The target is a cytotoxic translational repressor, the toxin half of a bacterial toxin-antitoxin system, from Bacteroidota; the sequence may be only one domain of it. Toxins of this kind slow or stop bacterial growth until a partner antitoxin restrains them. The binder is an antibody Fv, a heavy-chain and a light-chain variable domain, each numbered sequentially from its first residue.

Target sequence: MSFEVVITPVFKKLFKKLTKKYPSLKNELEVLIEKLSEEPDFGIPLGQNLYKIRISISSKNRGKSGGARVISFMLRREEEVYLVYIYDKSELDNLTKDEINSIIIELGLK

Starting design: VH: QVQLVETGGGLVQPGGSLRLSCEASEITLENYTLTWVRQAPGKGLEWVSLITTSGETYLSDSLKGRFTVSRDNSKNTMNLEMNSLRAGDTAVYYCARVDTDDPSGIDVWGQGTTVTVSS VL: AIQLTQSPSSLSASVGDRVTITCQATHDIGDTLNWYQQKPGKAPKLLIYDASNLHTGVPSRFSGSGFGTTFTFTISSLQPEDIATYFCHQLYNLPYIFGPGTKVEIK

A model of the two together, with the target as the first chain:
């Protein structure tokens, strides 16, 4: 039931950069961490235990593209969820599956 | 031209079974998340199931235990096995491609196959 | 699960009229709301993704807006070929949920 949510070095660096631009993301991340500890498979599944999660950016200008995306990696056996990547949807189109897998391998999770 | 074609629909009695197939042309389904969506006569759209590129499956709660989604990448197909069919399962069944990139959506739809469950 | 409602359930308008449809979600889904058009006897067609982005090849008279729980779909000048049912669809989480649809007809 209670999963440990692990903030990866890659995520931490990206998150720090984004919170300088969008301070409201700190609160949104706290909410997400609590959600993931109870529902570790939250979000839209990408396959291979990867999930894409949408986070609101309430301090962002009103406009068409809003919010950030978080990539998580869920290890059900270990009862852990890793926050692997975060990006502003308006600034980055997408991560490829190969890019995500490279990060997972670098973290020693595969 | 990318096309998805559903087959396997038909008339079946309550309690019966059907297997629907979704076949693609011009794309390799292996690279895409796929979904089944159904529409009862005169009604709205209802999500049925989703299968990821790595084969993980997700089903609507009301259909768990009765329906199974699968994919066969060697045949470039997705399948829906429907068991213990009820009148409420009467619908047009669409297979569709889900684009999970941003922007996300169900961007390619088949024309649908009709399943009718009647006594 | 997230629920969606649409308003109105149906409408009739004249060619050239501005048509507005509203979709409401029970949960904050940010911008993860798409709009689909379904003509009679046909499969749905994606028109707008992520609340406000026009899908490739969709005429510019279609637009969308909204964030959080309330979303609006607009046809700026209704054309005869726009007779269809329009559905909103949330992509925030599974299960996917579609709105009940809004039927648009010409007077």
């Amino acid at each position: 039931m209670s999963f440990e949510v692990v903030i990866t070095p890659v995520f931490k660096k990206l998150f720090k950069k984004l919170t300088k631009k969008y301070p409201s993301l700190k609160n949104e991340l706290e909410v997400l961490i609590e959600k993931l500890s109870e529902e570790p498979d939250f979000g839209i599944p990408l396959g291979q235990n990867l999930y894409k999660i949408r986070i609101s950016i309430s301090s962002k200008n009103r406009g068409k593209s809003g919010g950030a995306r978080v990539i998580s990696f869920m290890l059900r056996r270990e009862e852990e969820v890793y926050l692997v990547y975060i990006y502003d949807k308006s600034e980055l189109d997408n991560l490829t599956k190969d890019e995500i897998n490279s990060i997972i391998i670098e973290l020693g999770l595969k | 031209q990318v096309q998805l074609v559903e087959t396997g629909g038909g008339l079946v009695q309550p309690g019966g079974s059907l297997r629907l197939s979704c076949e693609a042309s011009e794309i390799t389904l292996e690279n895409y998340t796929l979904t089944w969506v159904r529409q009862a006569p005169g009604k709205g759209l209802e999500w049925v199931s989703l299968i990821t590129t790595s084969g993980e499956t997700y089903l609507s709660d009301s259909l768990k235990g009765r329906f199974t989604v699968s994919r066969d990448n060697s045949k470039n197909t997705m399948n829906l096995e429907m068991n213990s069919l009820r009148a409420g399962d009467t619908a047009v069944y669409y297979c569709a491609r889900v684009d999970t990139d941003d922007p996300s959506g169900i961007d390619v739809w088949g024309q649908g196959t009709t399943v009718t469950v009647s006594s | 699960a997230i629920q969606l409602t649409q308003s109105p359930s149906s409408l009739s308008a004249s060619v050239g009229d501005r048509v507005t449809i509203t979709c409401q979600a029970t949960h904050d889904i940010g911008d993860t709301l798409n709009w689909y058009q379904q003509k009679p006897g046909k499969a749905p067609k994606l028109l707008i993704y992520d609340a406000s982005n026009l899908h490739t090849g969709v005429p510019s008279r279609f637009s969308g807006s909204g964030f959080g729980t309330t979303f609006t779909f607009t046809i700026s000048s209704l054309q005869p070929e726009d007779i269809a049912t329009y559905f909103c669809h949330q992509l925030y989480n599974l299960p996917y949920i579609f709105g009940p649809g809004t039927k648009v007809e010409i007077k």

These are all computer predictions, structures and outcomes alike, resting on a model's score for the interface and not on any measurement.

The site on the target has two characters. One is a basic patch, with K52, R54, R69, K89 and K97. The other is a less polar stretch running from F42 and G43 through I44, P45, L46 and G47 to Q48. In the starting design, heavy-chain D102 and light-chain D31 and D50 faced the basic patch. Heavy-chain T52, E56 and Y58 and light-chain Y92, N93 and L94 covered much of the rest. Each step below made two replacements in the best design so far.

## Step 1: heavy-chain D102T and light-chain L91M

Together, these replacements were predicted to weaken binding plainly, so the starting design remained the best design so far. Heavy-chain D102 had formed salt bridges with the target's K52 and R69 and a hydrogen bond to Y87; T102 held no steady contact. Light-chain M91 grazed I44 just as L91 had. The likely reason is lost charge, since threonine cannot pair with basic residues as aspartate does.

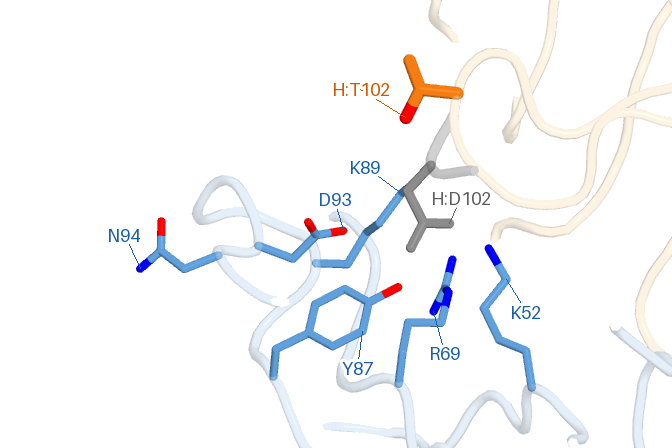
Heavy-chain D102T, with the old side chain in gray, the new one in orange and the target's K52, R69, Y87, K89, D93 and N94 in blue. Dashes in these pictures mark polar contacts in a single prediction; only those that persist from model to model count as bonds in the text.

## Step 2: heavy-chain S104N and light-chain D28G

The calculation strongly disfavored this pair, and neither replacement was kept. Heavy-chain S104 had only brushed the target's K52, and light-chain D28 had only brushed S56. The model could not place the new pair reliably, so there are no new contacts to compare. Such slight old contacts don't explain so large a drop.

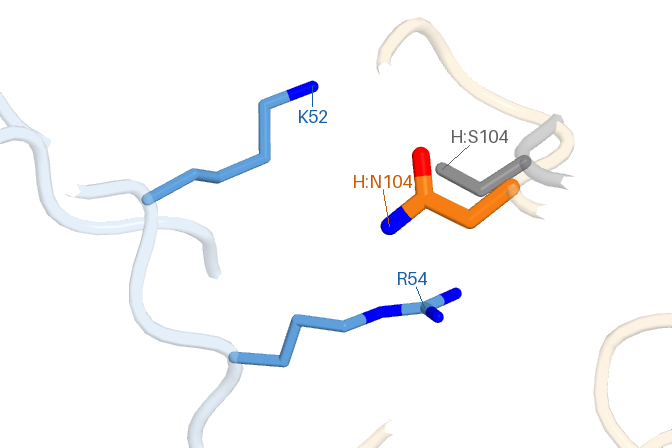
Heavy-chain S104N near the target's K52 and R54.

## Step 3: light-chain I29L and light-chain D31N

Predicted affinity decreased plainly, and the best design so far was unchanged. Light-chain position 29 had no steady contact before or after. D31 had formed salt bridges with the target's R69 and K89 and a hydrogen bond to the backbone of G66, whereas N31 made only light contact with G66 and G67. Asparagine is close to aspartate in size but uncharged, so the missing charge probably mattered, though the two replacements were not separated.

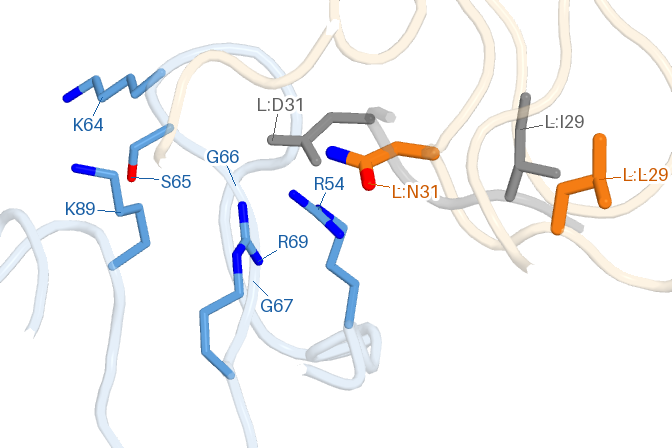
Light-chain D31N and I29L, with the target's R54, K64, S65, G66, G67, R69 and K89.

## Step 4: heavy-chain S54M and light-chain S52N

This combination was computed to be highly unfavorable and was not carried forward. The side chain of heavy-chain S54 had formed a hydrogen bond to the backbone of the target's Q48, while light-chain S52 had touched nothing steadily. No trustworthy arrangement emerged for the new pair. Methionine's nonpolar side chain is a poor substitute for serine in that hydrogen bond, which may be part of the answer.

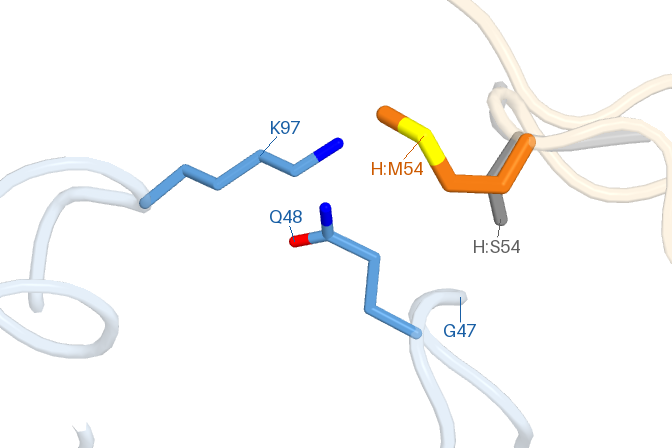
Heavy-chain S54M beside the target's G47, Q48 and K97.

## Step 5: heavy-chain Y58E and heavy-chain D101E

The two replacements were predicted to be very harmful together, and the best design so far stood. Heavy-chain Y58 had packed against the target's P45 and hydrogen-bonded to Y51; D101 had packed against N94. The model was unsure where either glutamate would sit. A charged side chain is a doubtful partner for a proline, but this step cannot say which replacement did the damage.

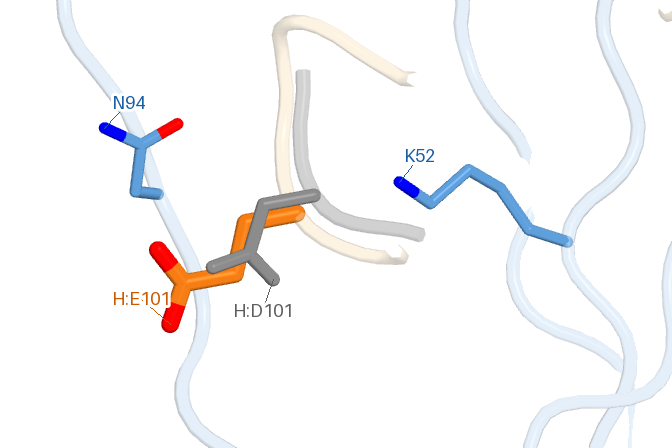
Heavy-chain D101E with the target's K52 and N94.

## Step 6: heavy-chain Y58I and heavy-chain T100W

Predicted affinity fell sharply, and both replacements were dropped. Heavy-chain Y58 again lost its place against the target's P45 and Y51. T100 had contributed a hydrogen bond from its backbone to K52, which does not depend directly on its side chain. With no dependable pose for the new pair, the cause stays open; tryptophan's much greater bulk at position 100 may have disturbed the fit.

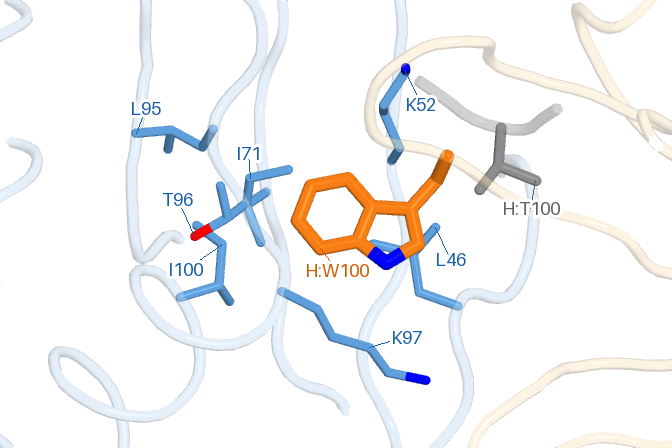
Heavy-chain T100W among the target's L46, K52, I71, L95, T96, K97 and I100.

## Step 7: heavy-chain T100H and light-chain Y92H

This pair was computed to weaken binding by a wide margin, so nothing changed in the best design so far. Heavy-chain T100 had its backbone hydrogen bond to the target's K52, and light-chain Y92 had packed on F42 and R54. The modelled pose was again too uncertain to read. Histidine, like tryptophan, is larger than threonine, so crowding at heavy-chain position 100 would fit both steps, but the change at light-chain position 92 is an equal suspect.

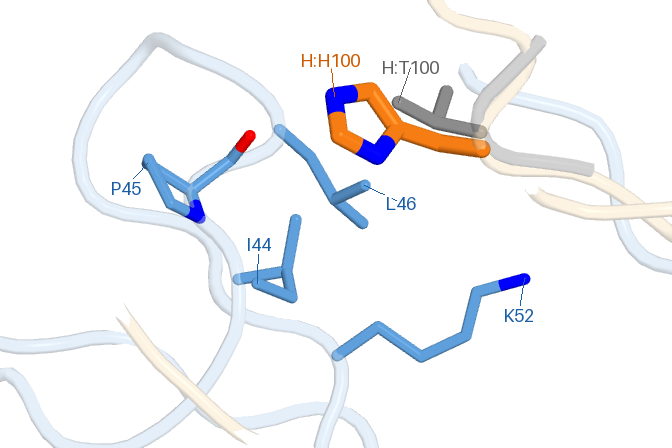
Heavy-chain T100H with the target's I44, P45, L46 and K52.

## Step 8: heavy-chain D101E and light-chain L94I

The calculation plainly disfavored these replacements, and they were not kept. Heavy-chain D101 had packed on the target's N94; E101 made only passing contact with K52, N94 and L95. Light-chain I94 still packed on P45, as L94 had. Heavy-chain S54 and T100 even gained packing, on Q48 and I44. Glutamate keeps the charge but is longer, so a poorer fit is possible, yet the contacts don't settle it.

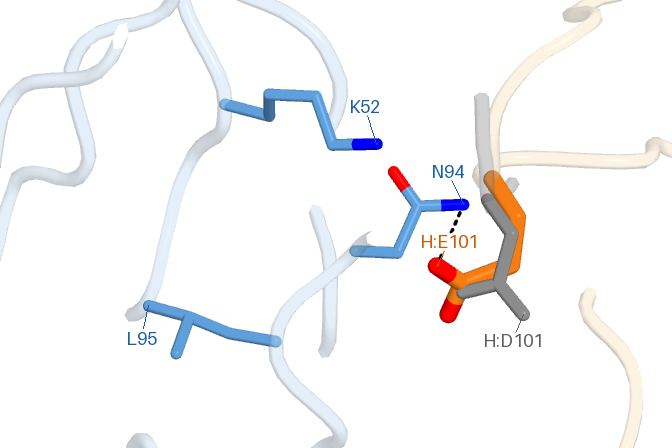
Heavy-chain D101E with the target's K52, N94 and L95.

## Step 9: light-chain D31S and light-chain N93W

Together these were predicted to be strongly harmful, leaving the best design so far as it was. Light-chain D31 had held its salt bridges to the target's R69 and K89, and N93 had packed on F42 and hydrogen-bonded to the backbone of G43. The new pair had no pose worth interpreting. Serine, like the asparagine of step 3, lacks the charge for those basic residues, but the bulky tryptophan may have contributed too.

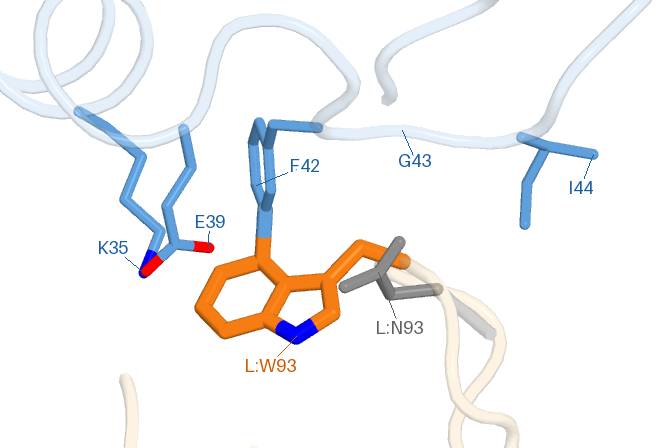
Light-chain N93W with the target's K35, E39, F42, G43 and I44.

## Step 10: light-chain Y92L and light-chain N93T

This pair was favored by the calculation, a plain gain, and both replacements were carried into the new best design so far. Light-chain L92 kept its packing on the target's F42 but gave up R54. T93 kept the hydrogen bond to the backbone of G43 and packed on both F42 and G43. Elsewhere, light-chain F67 gained packing on R62, while D31 lost its hydrogen bond to G66. Leucine's nonpolar side chain suits F42, a plausible part of the gain.

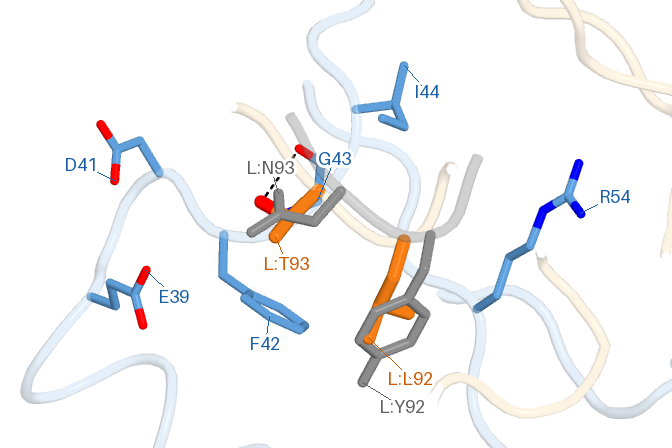
Light-chain N93T and Y92L with the target's E39, D41, F42, G43, I44 and R54.

## Step 11: heavy-chain D101V and heavy-chain D102G

Binding was predicted to weaken plainly, and the design from step 10 stayed in front. Heavy-chain D102 had formed salt bridges with the target's K52 and R69; G102 retained only a backbone hydrogen bond to N94. V101 swapped side-chain packing on N94 for a backbone hydrogen bond to it. Light-chain D31 regained its bond to G66, which evidently did not compensate. Removing two negative charges beside a basic patch is the likeliest reason.

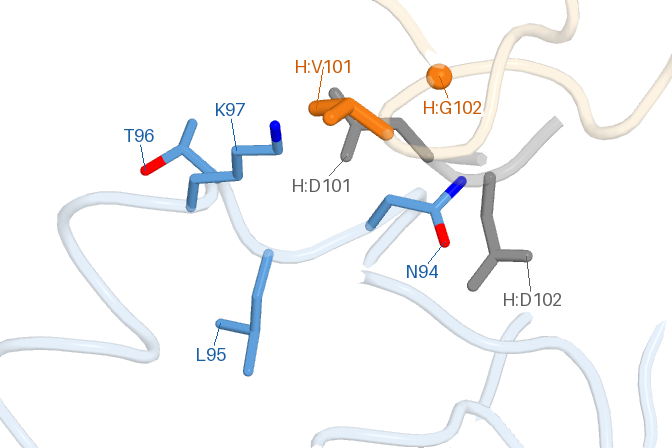
Heavy-chain D102G and D101V, the old binder laid onto the new pose, with the target's N94, L95, T96 and K97.

## Step 12: heavy-chain T52V and heavy-chain T53D

Predicted affinity increased plainly, and both replacements joined the best design so far. Heavy-chain D53 turned a hydrogen bond with the target's K97 into a salt bridge, and V52 moved its packing from P45 and G47 to L46. There were losses: Y58 no longer bonded to Y51, and D102 lost its salt bridge with K52 and its packing on R69. The new opposite charge facing K97 probably helped, though V52 may share the credit.

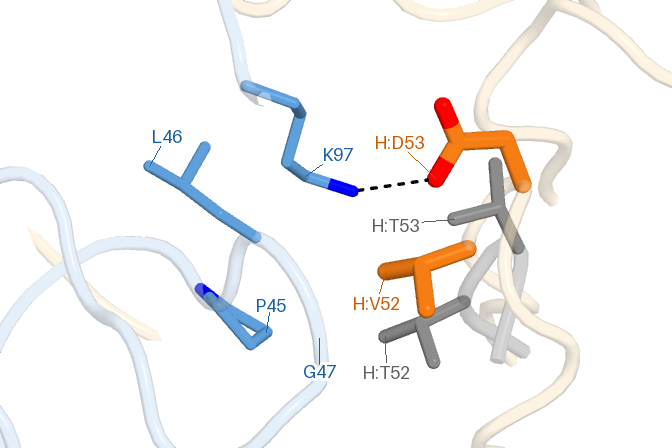
Heavy-chain T52V and T53D with the target's P45, L46, G47 and K97.

## Step 13: light-chain T93I and light-chain L94F

These replacements were computed to be very unfavorable and were left out. Light-chain T93 had packed on the target's F42 and G43 and hydrogen-bonded to the backbone of G43, and L94 had packed on P45. The model gave no firm position for the new side chains. Isoleucine cannot make the side-chain hydrogen bond that threonine made, a possible cost, but phenylalanine's extra size is another candidate.

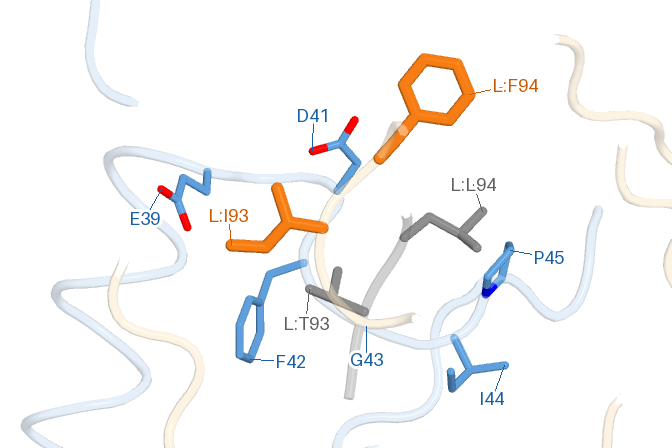
Light-chain T93I and L94F with the target's E39, D41, F42, G43, I44 and P45.

## Step 14: heavy-chain D102K and light-chain T93S

The pair was predicted to weaken binding greatly, and the best design so far held. Heavy-chain K102 gave up the salt bridge with the target's R69 and paired with D93 instead. Light-chain S93 still packed on F42 and G43 but lost the hydrogen bond to G43. Heavy-chain V52 lost its packing on L46, and light-chain D31 its salt bridge with R54. Placing a positive charge by a basic patch likely brought repulsion.

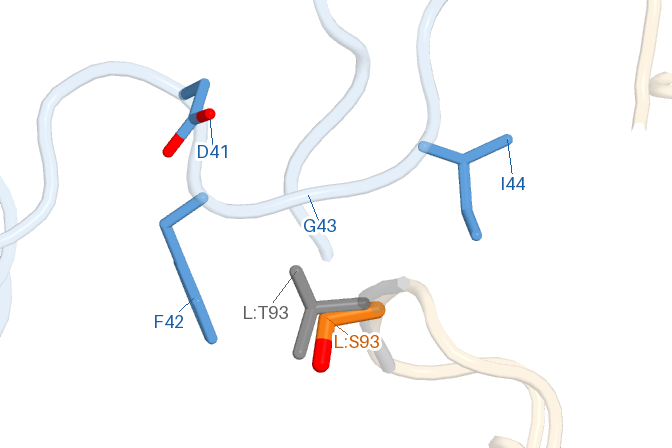
Light-chain T93S with the target's D41, F42, G43 and I44.

## Step 15: heavy-chain E56D and light-chain G30I

Both replacements together were predicted to be helpful, plainly so, and were kept in a new best design so far. Heavy-chain D56 preserved what E56 had done, packing on the target's G47 and hydrogen-bonding to the backbone of Q48. Light-chain G30 had merely grazed S56, whereas I30 packed on R54, I55 and S56. Heavy-chain L50 also gained packing on P45. The larger nonpolar side chain at light-chain position 30 plausibly helped, but E56D was not tested apart from it.

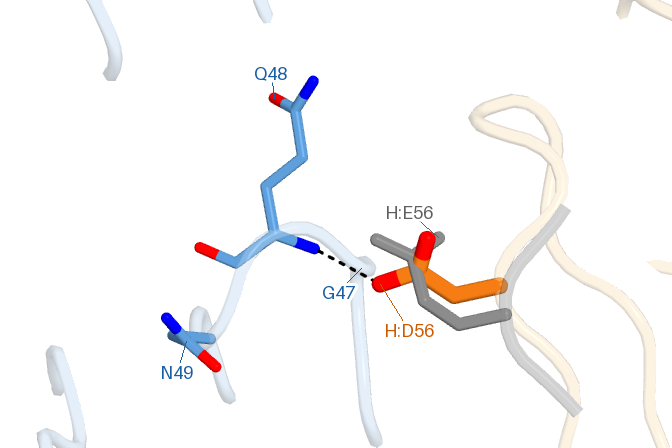
Heavy-chain E56D with the target's G47, Q48 and N49.

## Step 16: heavy-chain D56F and light-chain L91F

The calculation disfavored this pair heavily, so the design from step 15 remained. Heavy-chain F56 packed on the target's Q48 but lost the hydrogen bond to its backbone and the packing on G47. Light-chain F91 gained packing on I44, and heavy-chain V52 gained it on G47. Phenylalanine has no polar group to replace aspartate's hydrogen bond, a likely cost that the added packing did not offset.

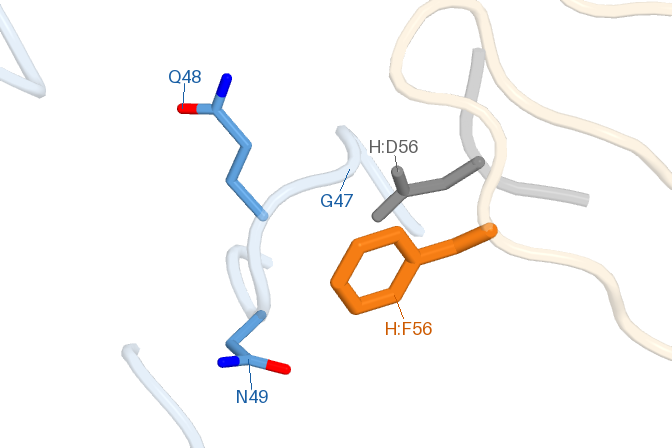
Heavy-chain D56F with the target's G47, Q48 and N49.

## Step 17: heavy-chain D56S and light-chain L94F

Predicted affinity dropped steeply, and neither replacement was adopted. Heavy-chain D56 had held the target's G47 and the backbone of Q48, and light-chain L94 had packed on P45. No settled pose came back. Light-chain L94F had now appeared twice, with different partners and a similar result, which hints that phenylalanine is too large there, without proving it.

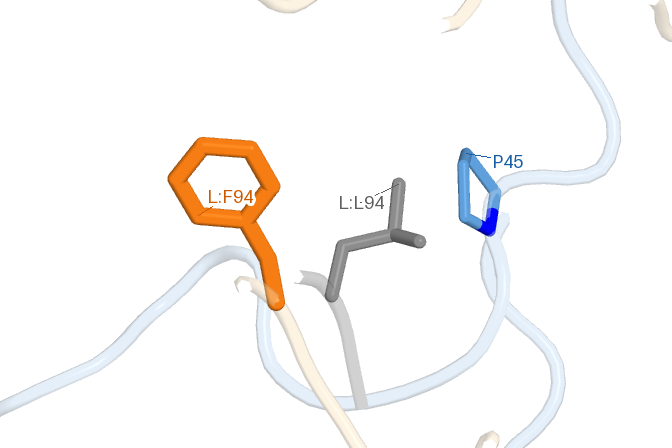
Light-chain L94F beside the target's P45.

## The best design overall

The design from step 15 finished as the best, predicted to bind far more strongly than the start. It carries heavy-chain T52V, T53D and E56D, and light-chain G30I, Y92L and N93T.

Final design: VH: QVQLVETGGGLVQPGGSLRLSCEASEITLENYTLTWVRQAPGKGLEWVSLIVDSGDTYLSDSLKGRFTVSRDNSKNTMNLEMNSLRAGDTAVYYCARVDTDDPSGIDVWGQGTTVTVSS VL: AIQLTQSPSSLSASVGDRVTITCQATHDIIDTLNWYQQKPGKAPKLLIYDASNLHTGVPSRFSGSGFGTTFTFTISSLQPEDIATYFCHQLLTLPYIFGPGTKVEIK

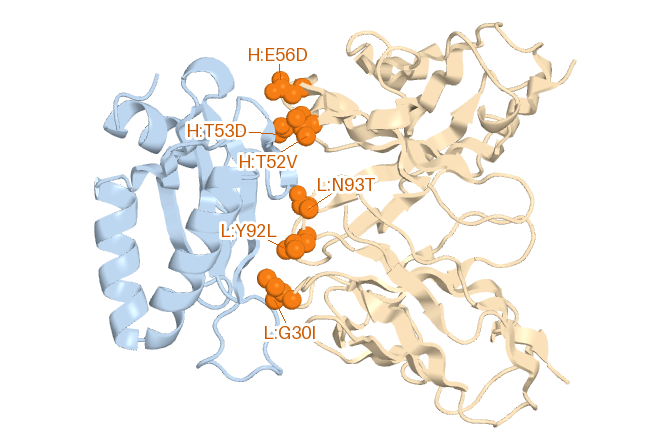
The whole final complex, with the target in pale blue, the binder in pale orange and the side chains that differ from the start as orange spheres.

## What this target wants from a binder

The predictions favor negative charge against the basic patch. In the final model, heavy-chain D53 pairs with the target's K97, D101 with K52, R54 and R69, and D102 with K89, while light-chain D31 and D50 pair with R54. Every loss of charge at heavy-chain 102 or light-chain 31 came in a disfavored step, as did lysine at 102. Charge alone may not be enough: glutamate at heavy-chain 101 also fared poorly, both times with a partner.

Around F42 to L46, they favor fitted nonpolar side chains: heavy-chain L50, V52 and Y58, and light-chain L92 and L94, with light-chain I30 covering R54 to S56. Light-chain T93 adds a hydrogen bond to G43, and heavy-chain D56 one to Q48.

What to avoid, with the caution that replacements came in pairs, is bulk at heavy-chain 100 or light-chain 94, loss of the acid at heavy-chain 56, and loss of the tyrosine at heavy-chain 58.